# Tuning a nanobody against a polar face of an oxidoreductase

A polar protein surface poses an awkward problem for a binder. Its charged and hydrogen-bonding groups are already well served by water, so whatever covers them has to offer comparable partners in the right geometry. The target here, an oxidoreductase, presented such a site: helical stretches bearing glutamate, serine and threonine, next to a loop with glutamine and proline.

Target sequence: MAWWRRRKGGRTSGGSAAPSKDDARRARKHFTEFASSRRGVEAFVEPATHVTATTVILIAHDGEWTRRAVASREDGFRIATELQLPTYDVNQTGYPQRMRDWNARQRGR

The binder was a nanobody of 122 residues, starting from this sequence: QVQLVESGGALVQPGGSLRLSCAASGFTVSTNFMRWYRQAPGKEREWVAGISGNSGSTSYEDSVEGRFTISRDDARNTVYLQMNSLKPEDTAVYYCTKRELIPKSNKYIEYWGQGTQVTVSS

Backbone model:
């Protein structure tokens, strides 16, 4: 895997507060890189809570994923549309098994 | 019908430059996720660069970043790949690709052009 590619847009951060304009711009660039370089990418929009902002997770065919805060649910869907990704609300679909399998491989057994 | 026609490939010396073009018809480039791939002899196709629909966010494979620039001309419905500081390792057939999401599905179709040959040799 291309571990160094995640560093071009800065550190990955999930479940953070609403992003600044600069952070939102970096997130869009990062998602574009992820979706461009991997196969079978799907987008999952994670709704905001009272303590976390809306986030988007992109999940590739092998289960590798990346996650960034976005400005709103609408912005999350818009980003995914611009990248022409299949897009889901995570509360309706859950996460795909391939992501869980990938996470298990990263932890070892 | 969706068509992608790549052009601009040539034989160049190391350190040279080329601009590839991908003329598109049957869809609007500016609202589509457009990508360049390349395939060297005996190797798998590999991603080179991409540009998102609407906002035009760009991304590059590490070995070409800083040397290659993807862009588009909305009026001409054309995507470009400006390639500078070319190396023998850049020798490949370069393909432009467009993605179409199948409605109400988690599947999509990839459309490919015929490719244009870039050869970098001394």
């Amino acid at each position: 895997m291309a571990w160094w590619r995640r560093r071009k847009g800065g550190r990955t951060s999930g479940g953070s507060a609403a992003p600044s304009k600069d952070d939102a711009r970096r997130a869009r660039k990062h998602f574009t890189e992820f979706a461009s370089s991997r196969r079978g990418v799907e987008a999952f929009v994670e709704p905001a809570t009272h303590v976390t902002a809306t986030t988007v997770i992109l999940i590739a065919h092998d289960g590798e994923w990346t996650r960034r805060a976005v400005a709103s649910r609408e912005d999350g869907f818009r980003i995914a549309t611009e990248l022409q990704l299949p897009t889901y609300d995570v509360n309706q679909t859950g996460y795909p098994q391939r992501m869980r399998d990938w996470n298990a491989r990263q932890r070892g057994r | 019908q969706v068509q992608l026609v790549e052009s601009g490939g040539a034989l160049v010396q190391p350190g040279g430059s080329l601009r590839l073009s991908c003329a598109a018809s049957g869809f609007t480039v500016s609202t589509n996720f457009m990508r360049w791939y390349r395939q060297a002899p005996g190797k798998e196709r590999e991603w080179v660069a991409g540009i998102s629909g609407n906002s035009g966010s760009t991304s590059y494979e590490d070995s070409v970043e800083g040397r290659f620039t993807i862009s588009r001309d909305d009026a001409r419905n054309t995507v470009y790949l400006q390639m500078n500081s070319l190396k023998p390792e850049d020798t490949a057939v370069y393909y432009c690709t467009k993605r179409e999401l199948i409605p109400k599905s988690n599947k999509y179709i990839e459309y490919w052009g015929q490719g244009t040959q870039v050869t970098v040799s001394s």

Residues are numbered sequentially along each chain, without an antibody numbering scheme. All structures and binding effects described here were inferred by computation, and none was measured.

In the starting model, the nanobody's first binding loop, CDR1, lay against target Ala35, Ser36, Leu83 and Gln84. CDR2 reached target Thr32, Glu33, Ser36 and Glu82, while CDR3 met target Gln84 and Pro86. Each design made one replacement in the parent, meaning the best binder up to that point, and was compared with it.

## 1. Glu100 to Tyr

The Glu100 to Tyr variant was predicted to bind the target worse than the parent. This CDR3 glutamate had only grazed target Gln84, and with tyrosine the complex could not be modelled reliably. So slight a contact did not explain the loss. The starting sequence remained the parent.

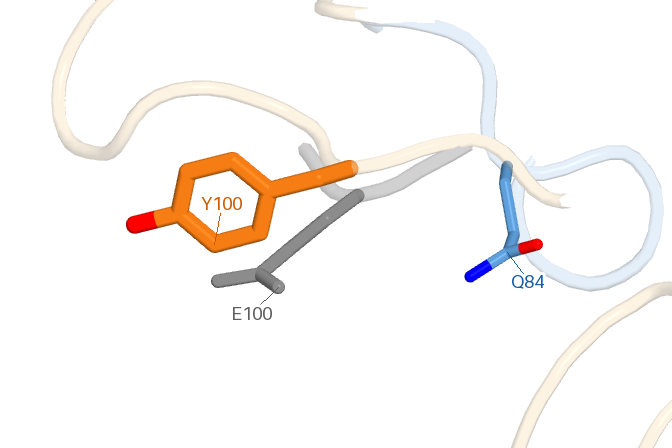
Binder Glu100 to Tyr beside target Gln84, with the old side chain in gray, the new one in orange and the target in blue. In every panel, a dashed line is a polar contact in that particular model; some don't hold up in repeat predictions, and the text doesn't count them.

## 2. Gly53 to His

Within CDR2, changing Gly53 to His decreased the binder's computed affinity. The glycine backbone had formed a hydrogen bond with the backbone of target Glu82, whereas the histidine design had no dependable binding arrangement. Such a bond draws the chains close together, possibly too close to suit a bulky ring. The replacement was dropped.

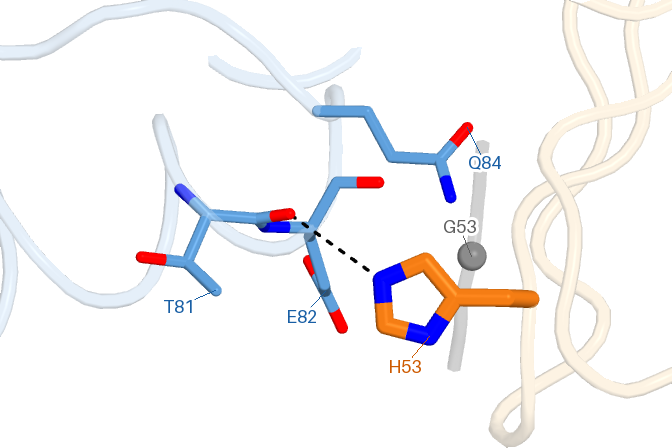
Binder Gly53 to His, with target Thr81, Glu82 and Gln84.

## 3. Gly53 to Ala

Carrying Gly53 to Ala, the nanobody was expected to be a stronger binder than the parent. Alanine preserved the backbone hydrogen bond with target Glu82 and also nestled against that residue. Elsewhere, binder Arg99 gained a hydrogen bond to the backbone of target Ala35, and binder Asn106 came to rest on target Glu42.

A methyl group was probably small enough to add contact without crowding, and it may also have steadied the loop, since alanine is less flexible than glycine. This design became the parent.

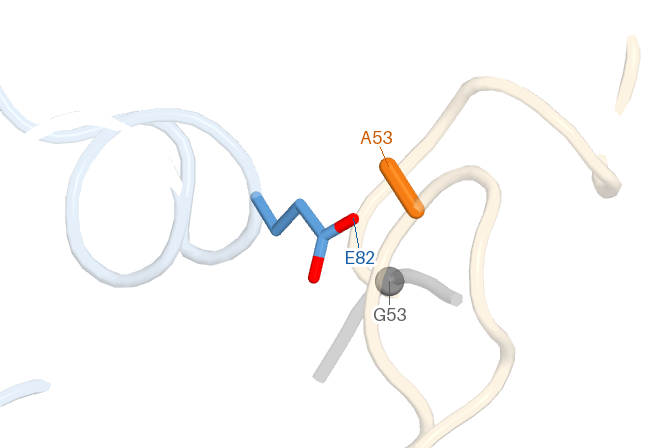
Binder Gly53 to Ala, with target Glu82.

## 4. Phe33 to Val

With Phe33 to Val, the binder's modelled interaction with the target was far weaker than the parent's. This CDR1 phenylalanine had lain against target Thr32, Leu83 and Gln84, with its backbone hydrogen-bonded to the glutamine. The valine design could not be placed with confidence. Valine branches immediately beside the backbone, which may have disturbed the local fit around that bond. Phe33 stayed.

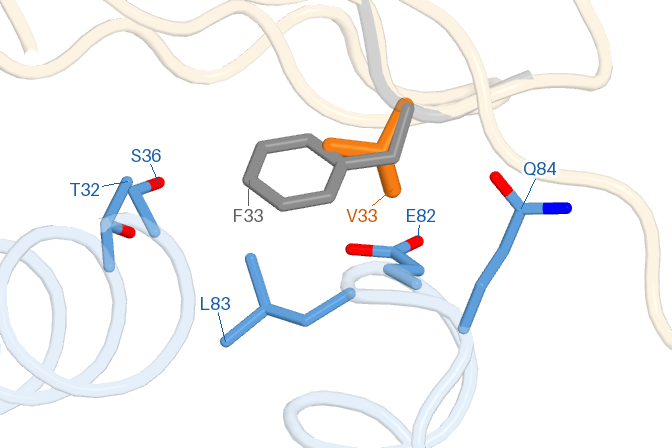
Binder Phe33 to Val, overlaid on the parent's pose, with target Thr32, Ser36, Leu83 and Gln84.

## 5. Phe33 to Tyr

Relative to the parent, Phe33 to Tyr was predicted to strongly disfavor complex formation. No trustworthy structure emerged to show what became of the contacts with target Thr32, Leu83 and Gln84. Tyrosine differs only by a hydroxyl at the ring's tip, so the extra length or polarity was presumably hard to accommodate. The parent was kept.

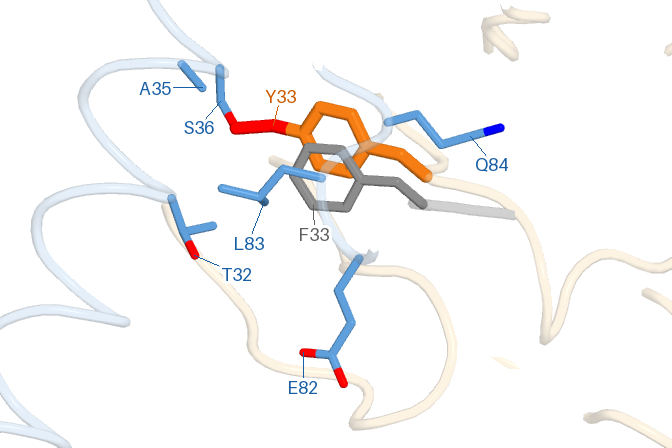
Binder Phe33 to Tyr, with target Thr32, Ala35, Ser36, Leu83 and Gln84.

## 6. Phe33 to Thr

The Phe33 to Thr variant was computed to bind far worse than the parent. The ring's contacts around target Leu83 and Gln84 again gave way to an uncertain complex. Threonine is more polar than valine but has much the same shape, which hinted that branching near the backbone was their shared difficulty. It was not carried forward.

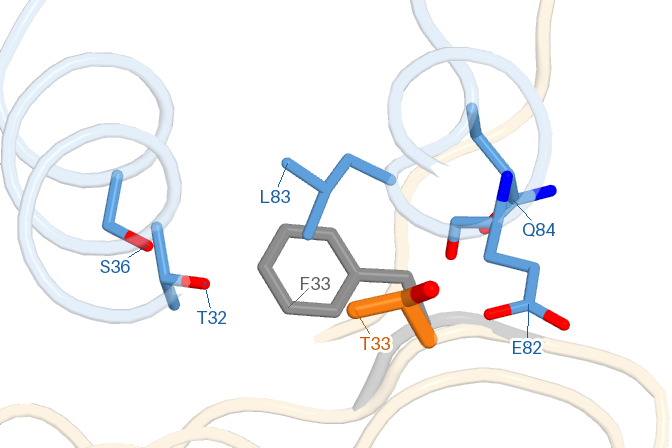
Binder Phe33 to Thr, overlaid on the parent's pose, with target Thr32, Ser36, Leu83 and Gln84.

## 7. Ser57 to Asp

Changing Ser57 to Asp in CDR2 increased the binder's predicted affinity. Serine had merely brushed target Arg28, whereas aspartate formed a salt bridge with it. The new carboxylate also sat near the negative charge of target Glu82, but attraction to the arginine apparently outweighed that repulsion. This design, holding Ala53 and Asp57, became the parent.

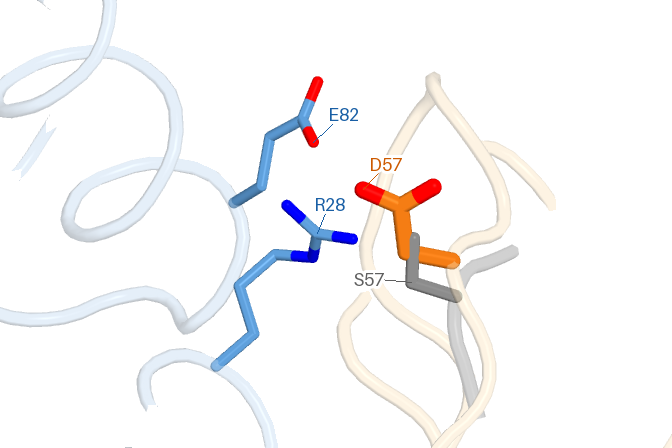
Binder Ser57 to Asp, with target Arg28 and Glu82.

## 8. Arg35 to Tyr

Carrying Arg35 to Tyr, the nanobody was expected to be a much weaker binder than the parent. This CDR1 arginine had made only glancing contact with target Ser36, and the tyrosine design yielded no reliable pose. That contact did not account for so large a loss, although a rigid ring may have fitted poorly where a flexible, charged chain had been. Binder Arg35 was retained.

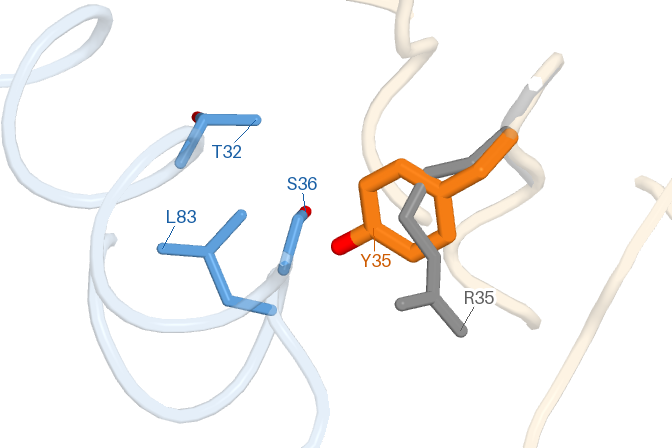
Binder Arg35 to Tyr, overlaid on the parent's pose, with target Thr32, Ser36 and Leu83.

## 9. Ser59 to Gly

With Ser59 to Gly, the binder formed a stronger modelled interaction than the parent did. The CDR2 serine had rested against target Lys29 and Thr32, while glycine only skimmed target Thr32 and Glu33. Next door, however, the backbone of binder Tyr60 gained a hydrogen bond to target Glu33.

Removing the side chain may have let this stretch of backbone settle against the target helix. The gain came even though binder Glu65 approached the like-charged target Glu33 and binder Leu101 lost contact with target Leu85. Gly59 joined Ala53 and Asp57 in the new parent.

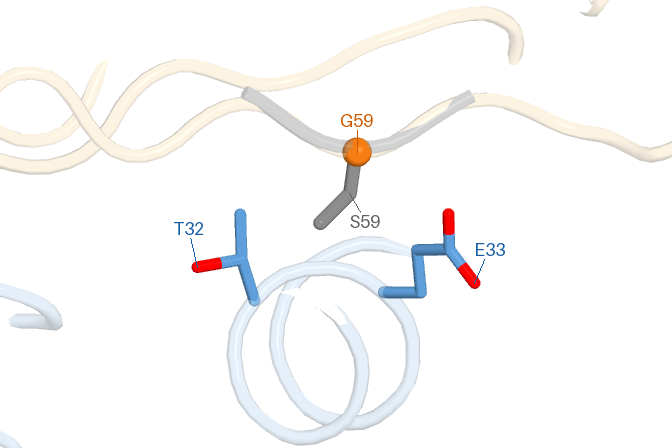
Binder Ser59 to Gly, with the old binder overlaid on the new pose, beside target Thr32 and Glu33.

## 10. Lys104 to Ala

Relative to the parent, Lys104 to Ala left predicted complex formation essentially unaffected. Neither residue made lasting contact with the target from this CDR3 position, suggesting that the lysine's charge contributed little. Binder Leu101 regained contact with target Leu85, without evident benefit. The parent stood.

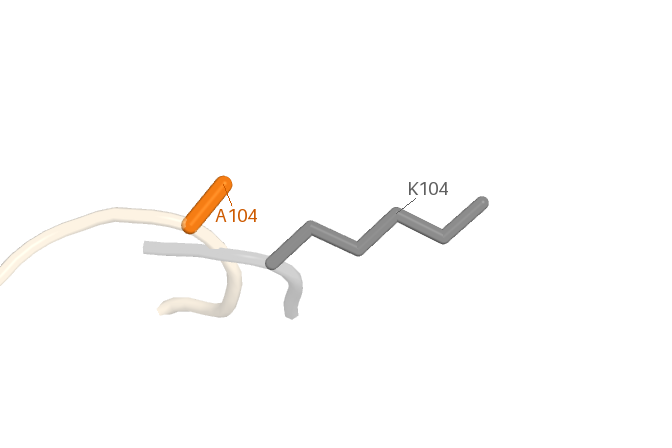
Binder Lys104 to Ala, with no target residue near enough to be drawn.

## 11. Asn32 to Ser

The Asn32 to Ser variant was predicted to bind about as well as the parent. In CDR1, asparagine had hydrogen-bonded to target Gln84, and the shorter serine found no steady partner. The backbones of binder Phe33 and Arg99 also lost their bonds to that glutamine. Meanwhile, binder Arg99 bonded to the backbone of target Ala35 and binder Leu101 settled against target Gln84, which may have compensated. Asn32 was kept.

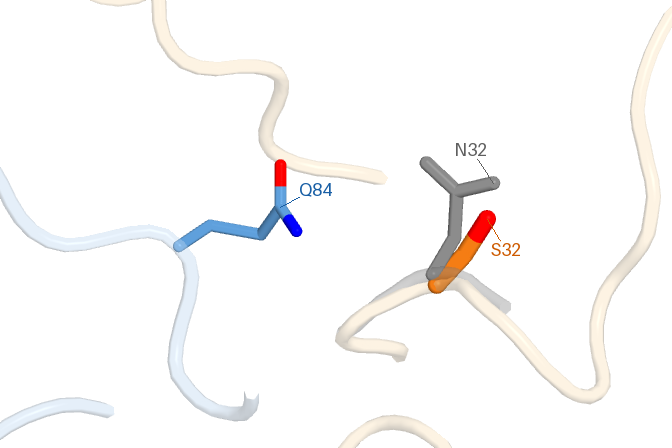
Binder Asn32 to Ser, with target Gln84.

## 12. Tyr108 to Thr

Within CDR3, changing Tyr108 to Thr did not appreciably alter computed affinity. A faint contact with target Val41 gave way to faint contacts with target Gln84 and Pro86. Binder Leu101 also met target Leu85, and binder Asn106 gained a hydrogen bond to target Tyr88. The ring seemed dispensable, but with no clear gain the parent was unchanged.

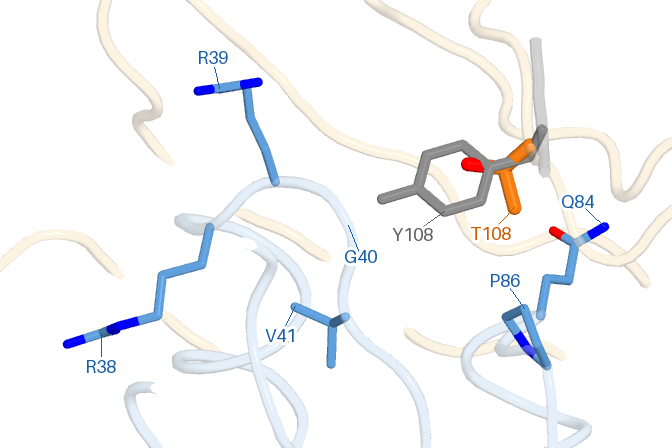
Binder Tyr108 to Thr, with target Arg38, Val41, Gln84 and Pro86.

## 13. Ala53 to His

Carrying Ala53 to His, the nanobody was expected to be a far weaker binder than the parent. Histidine kept both the backbone bond and the packing with target Glu82, and added a hydrogen bond to the backbone of target Thr81. Binder Asn54 also gained one to target Glu82.

These added contacts did not explain the loss. Histidine had now fared worse than both glycine and alanine, suggesting that fitting a large polar ring here cost more than its bonds returned. Ala53 stayed.

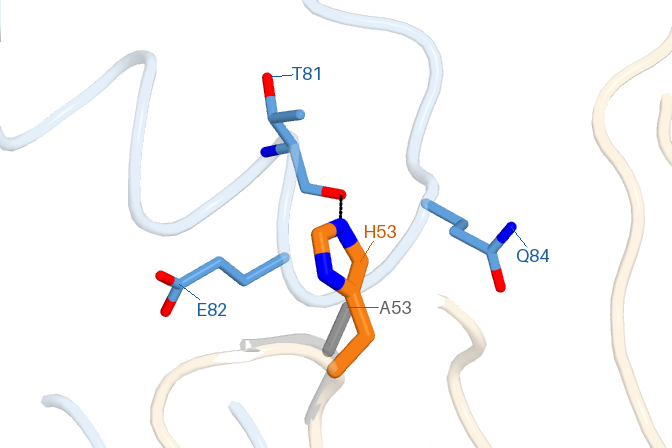
Binder Ala53 to His, with target Thr81, Glu82 and Gln84.

## 14. Gly50 to His

With Gly50 to His, the modelled interaction was much weaker than the parent's. This CDR2 glycine had scarcely reached target Thr32 and Ser36, whereas histidine pressed against both and hydrogen-bonded to the serine.

Around it, binder Phe33 traded packing against target Ala35 and Gln84 for target Thr32, and binder Trp47 lost contact with target Glu33. Binder Arg99 picked up contacts with target Ala35 and Leu85. The ring may have acted as a wedge, making its own contacts at its neighbors' expense. Gly50 was retained.

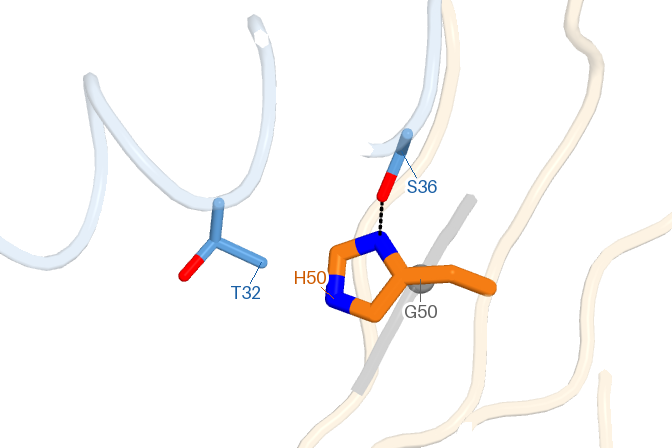
Binder Gly50 to His, with target Thr32 and Ser36.

## 15. Phe33 to Gly

Relative to the parent, Phe33 to Gly was predicted to make little difference to complex formation. The ring's packing against target Ala35, Ser36, Leu83 and Gln84 vanished, as did that of binder Arg99 against the glutamine. The backbone hydrogen bond from binder position 33 to target Gln84 survived.

In this parent, then, the ring appeared unnecessary. Valine and threonine had perhaps suffered more from the shape they introduced than from the contacts they removed, although they were tried in an earlier parent. Glycine offered no advantage and was not adopted.

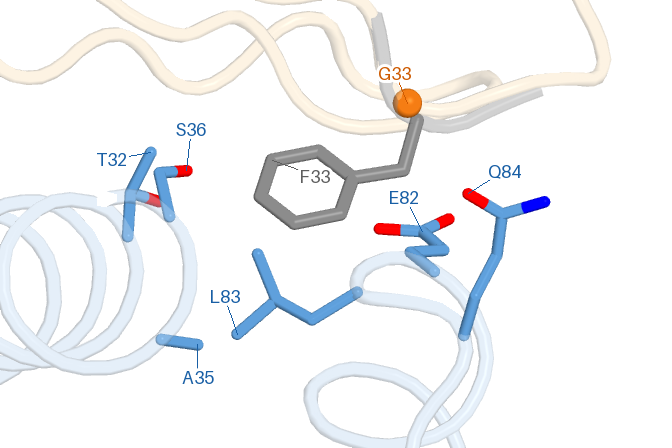
Binder Phe33 to Gly, with target Ala35, Ser36, Leu83 and Gln84.

## 16. Phe33 to Tyr

The Phe33 to Tyr variant, this time made alongside Asp57 and Gly59, was computed to bind worse than the parent. Tyrosine kept the packing against target Leu83 and Gln84 and the backbone bond to the latter. It exchanged packing against target Ala35 and Ser36 for hydrogen bonds to that serine's side chain and backbone. Those bonds may not have repaid the cost of taking the hydroxyl out of water and making room for it. Phe33 remained.

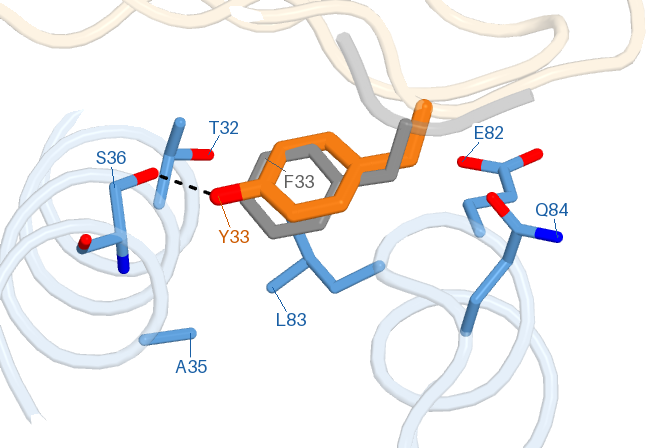
Binder Phe33 to Tyr, with target Ala35, Ser36, Leu83 and Gln84.

## 17. Thr58 to Asp

Changing Thr58 to Asp in CDR2 left predicted affinity about where it was. Both residues only lightly touched target Lys29 and Thr32. Unlike binder Asp57, this aspartate formed no salt bridge, suggesting that a nearby positive charge was not enough without suitable geometry. Thr58 was kept.

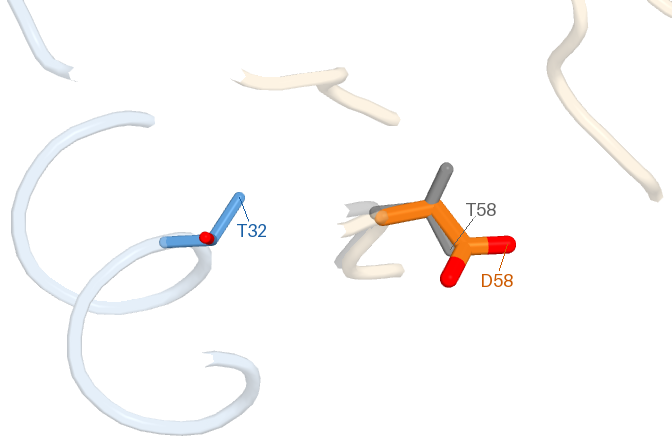
Binder Thr58 to Asp, with target Thr32.

## 18. Ser55 to Arg

Carrying Ser55 to Arg, the nanobody was expected to bind much like the parent. The CDR2 serine had hydrogen-bonded to target Arg78 and Glu82. Arginine instead formed salt bridges with target Asp75 and Glu82, while lying against the positively charged target Arg28 and Arg78. On this patch of mixed charge, the gains and penalties plausibly cancelled. Ser55 stayed.

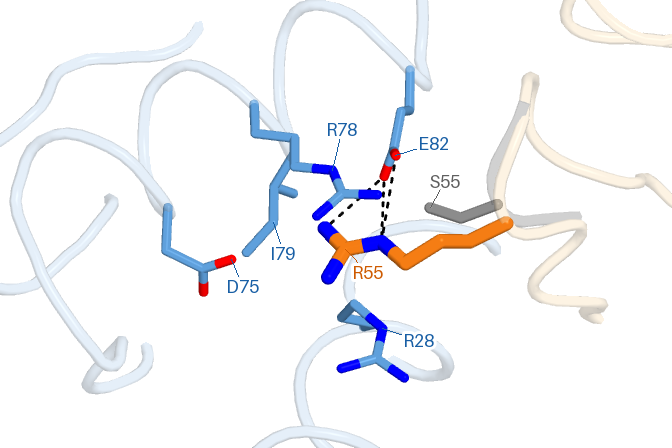
Binder Ser55 to Arg, with target Arg28, Asp75, Arg78 and Glu82.

## The resulting binder and the target's preferences

The best design overall was design 9, combining Gly53 to Ala, Ser57 to Asp and Ser59 to Gly. It was predicted to bind far better than the starting nanobody, and its interface was modelled with confidence.

Final sequence: QVQLVESGGALVQPGGSLRLSCAASGFTVSTNFMRWYRQAPGKEREWVAGISANSGDTGYEDSVEGRFTISRDDARNTVYLQMNSLKPEDTAVYYCTKRELIPKSNKYIEYWGQGTQVTVSS

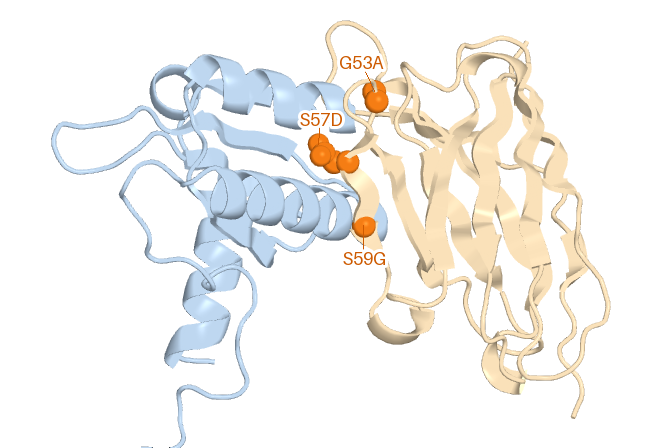
The whole final complex, with the target in pale blue, the binder in pale orange and the side chains that differ from the start as orange spheres.

Much of the modelled interface ran through the binder's backbone, which hydrogen-bonded from Phe33 and Arg99 to target Gln84, from Ala53 to target Glu82, and from Tyr60 to target Glu33. Binder Arg35 and the framework residues Tyr37 and Trp47 gathered around target Ser36. At the flanks, binder Glu65 paired with target Lys29, and binder Leu101 and Asn106 covered target Pro86.

The predictions favored small residues where CDR2 approached the target: glycine at binder positions 50 and 59, and alanine at 53. They also favored aspartate at 57, facing target Arg28, and arginine over tyrosine at binder position 35. Binder position 33 accepted phenylalanine or glycine, while the replacements tried at 32, 55, 58, 104 and 108 made little difference.

The binder residues to avoid, by the same predictions, were histidine at 50 or 53, valine, threonine or tyrosine at 33, and tyrosine at 35 or 100. Overall, the models favored a close backbone fit and a well-placed charge over larger side chains, even ones that brought extra hydrogen bonds.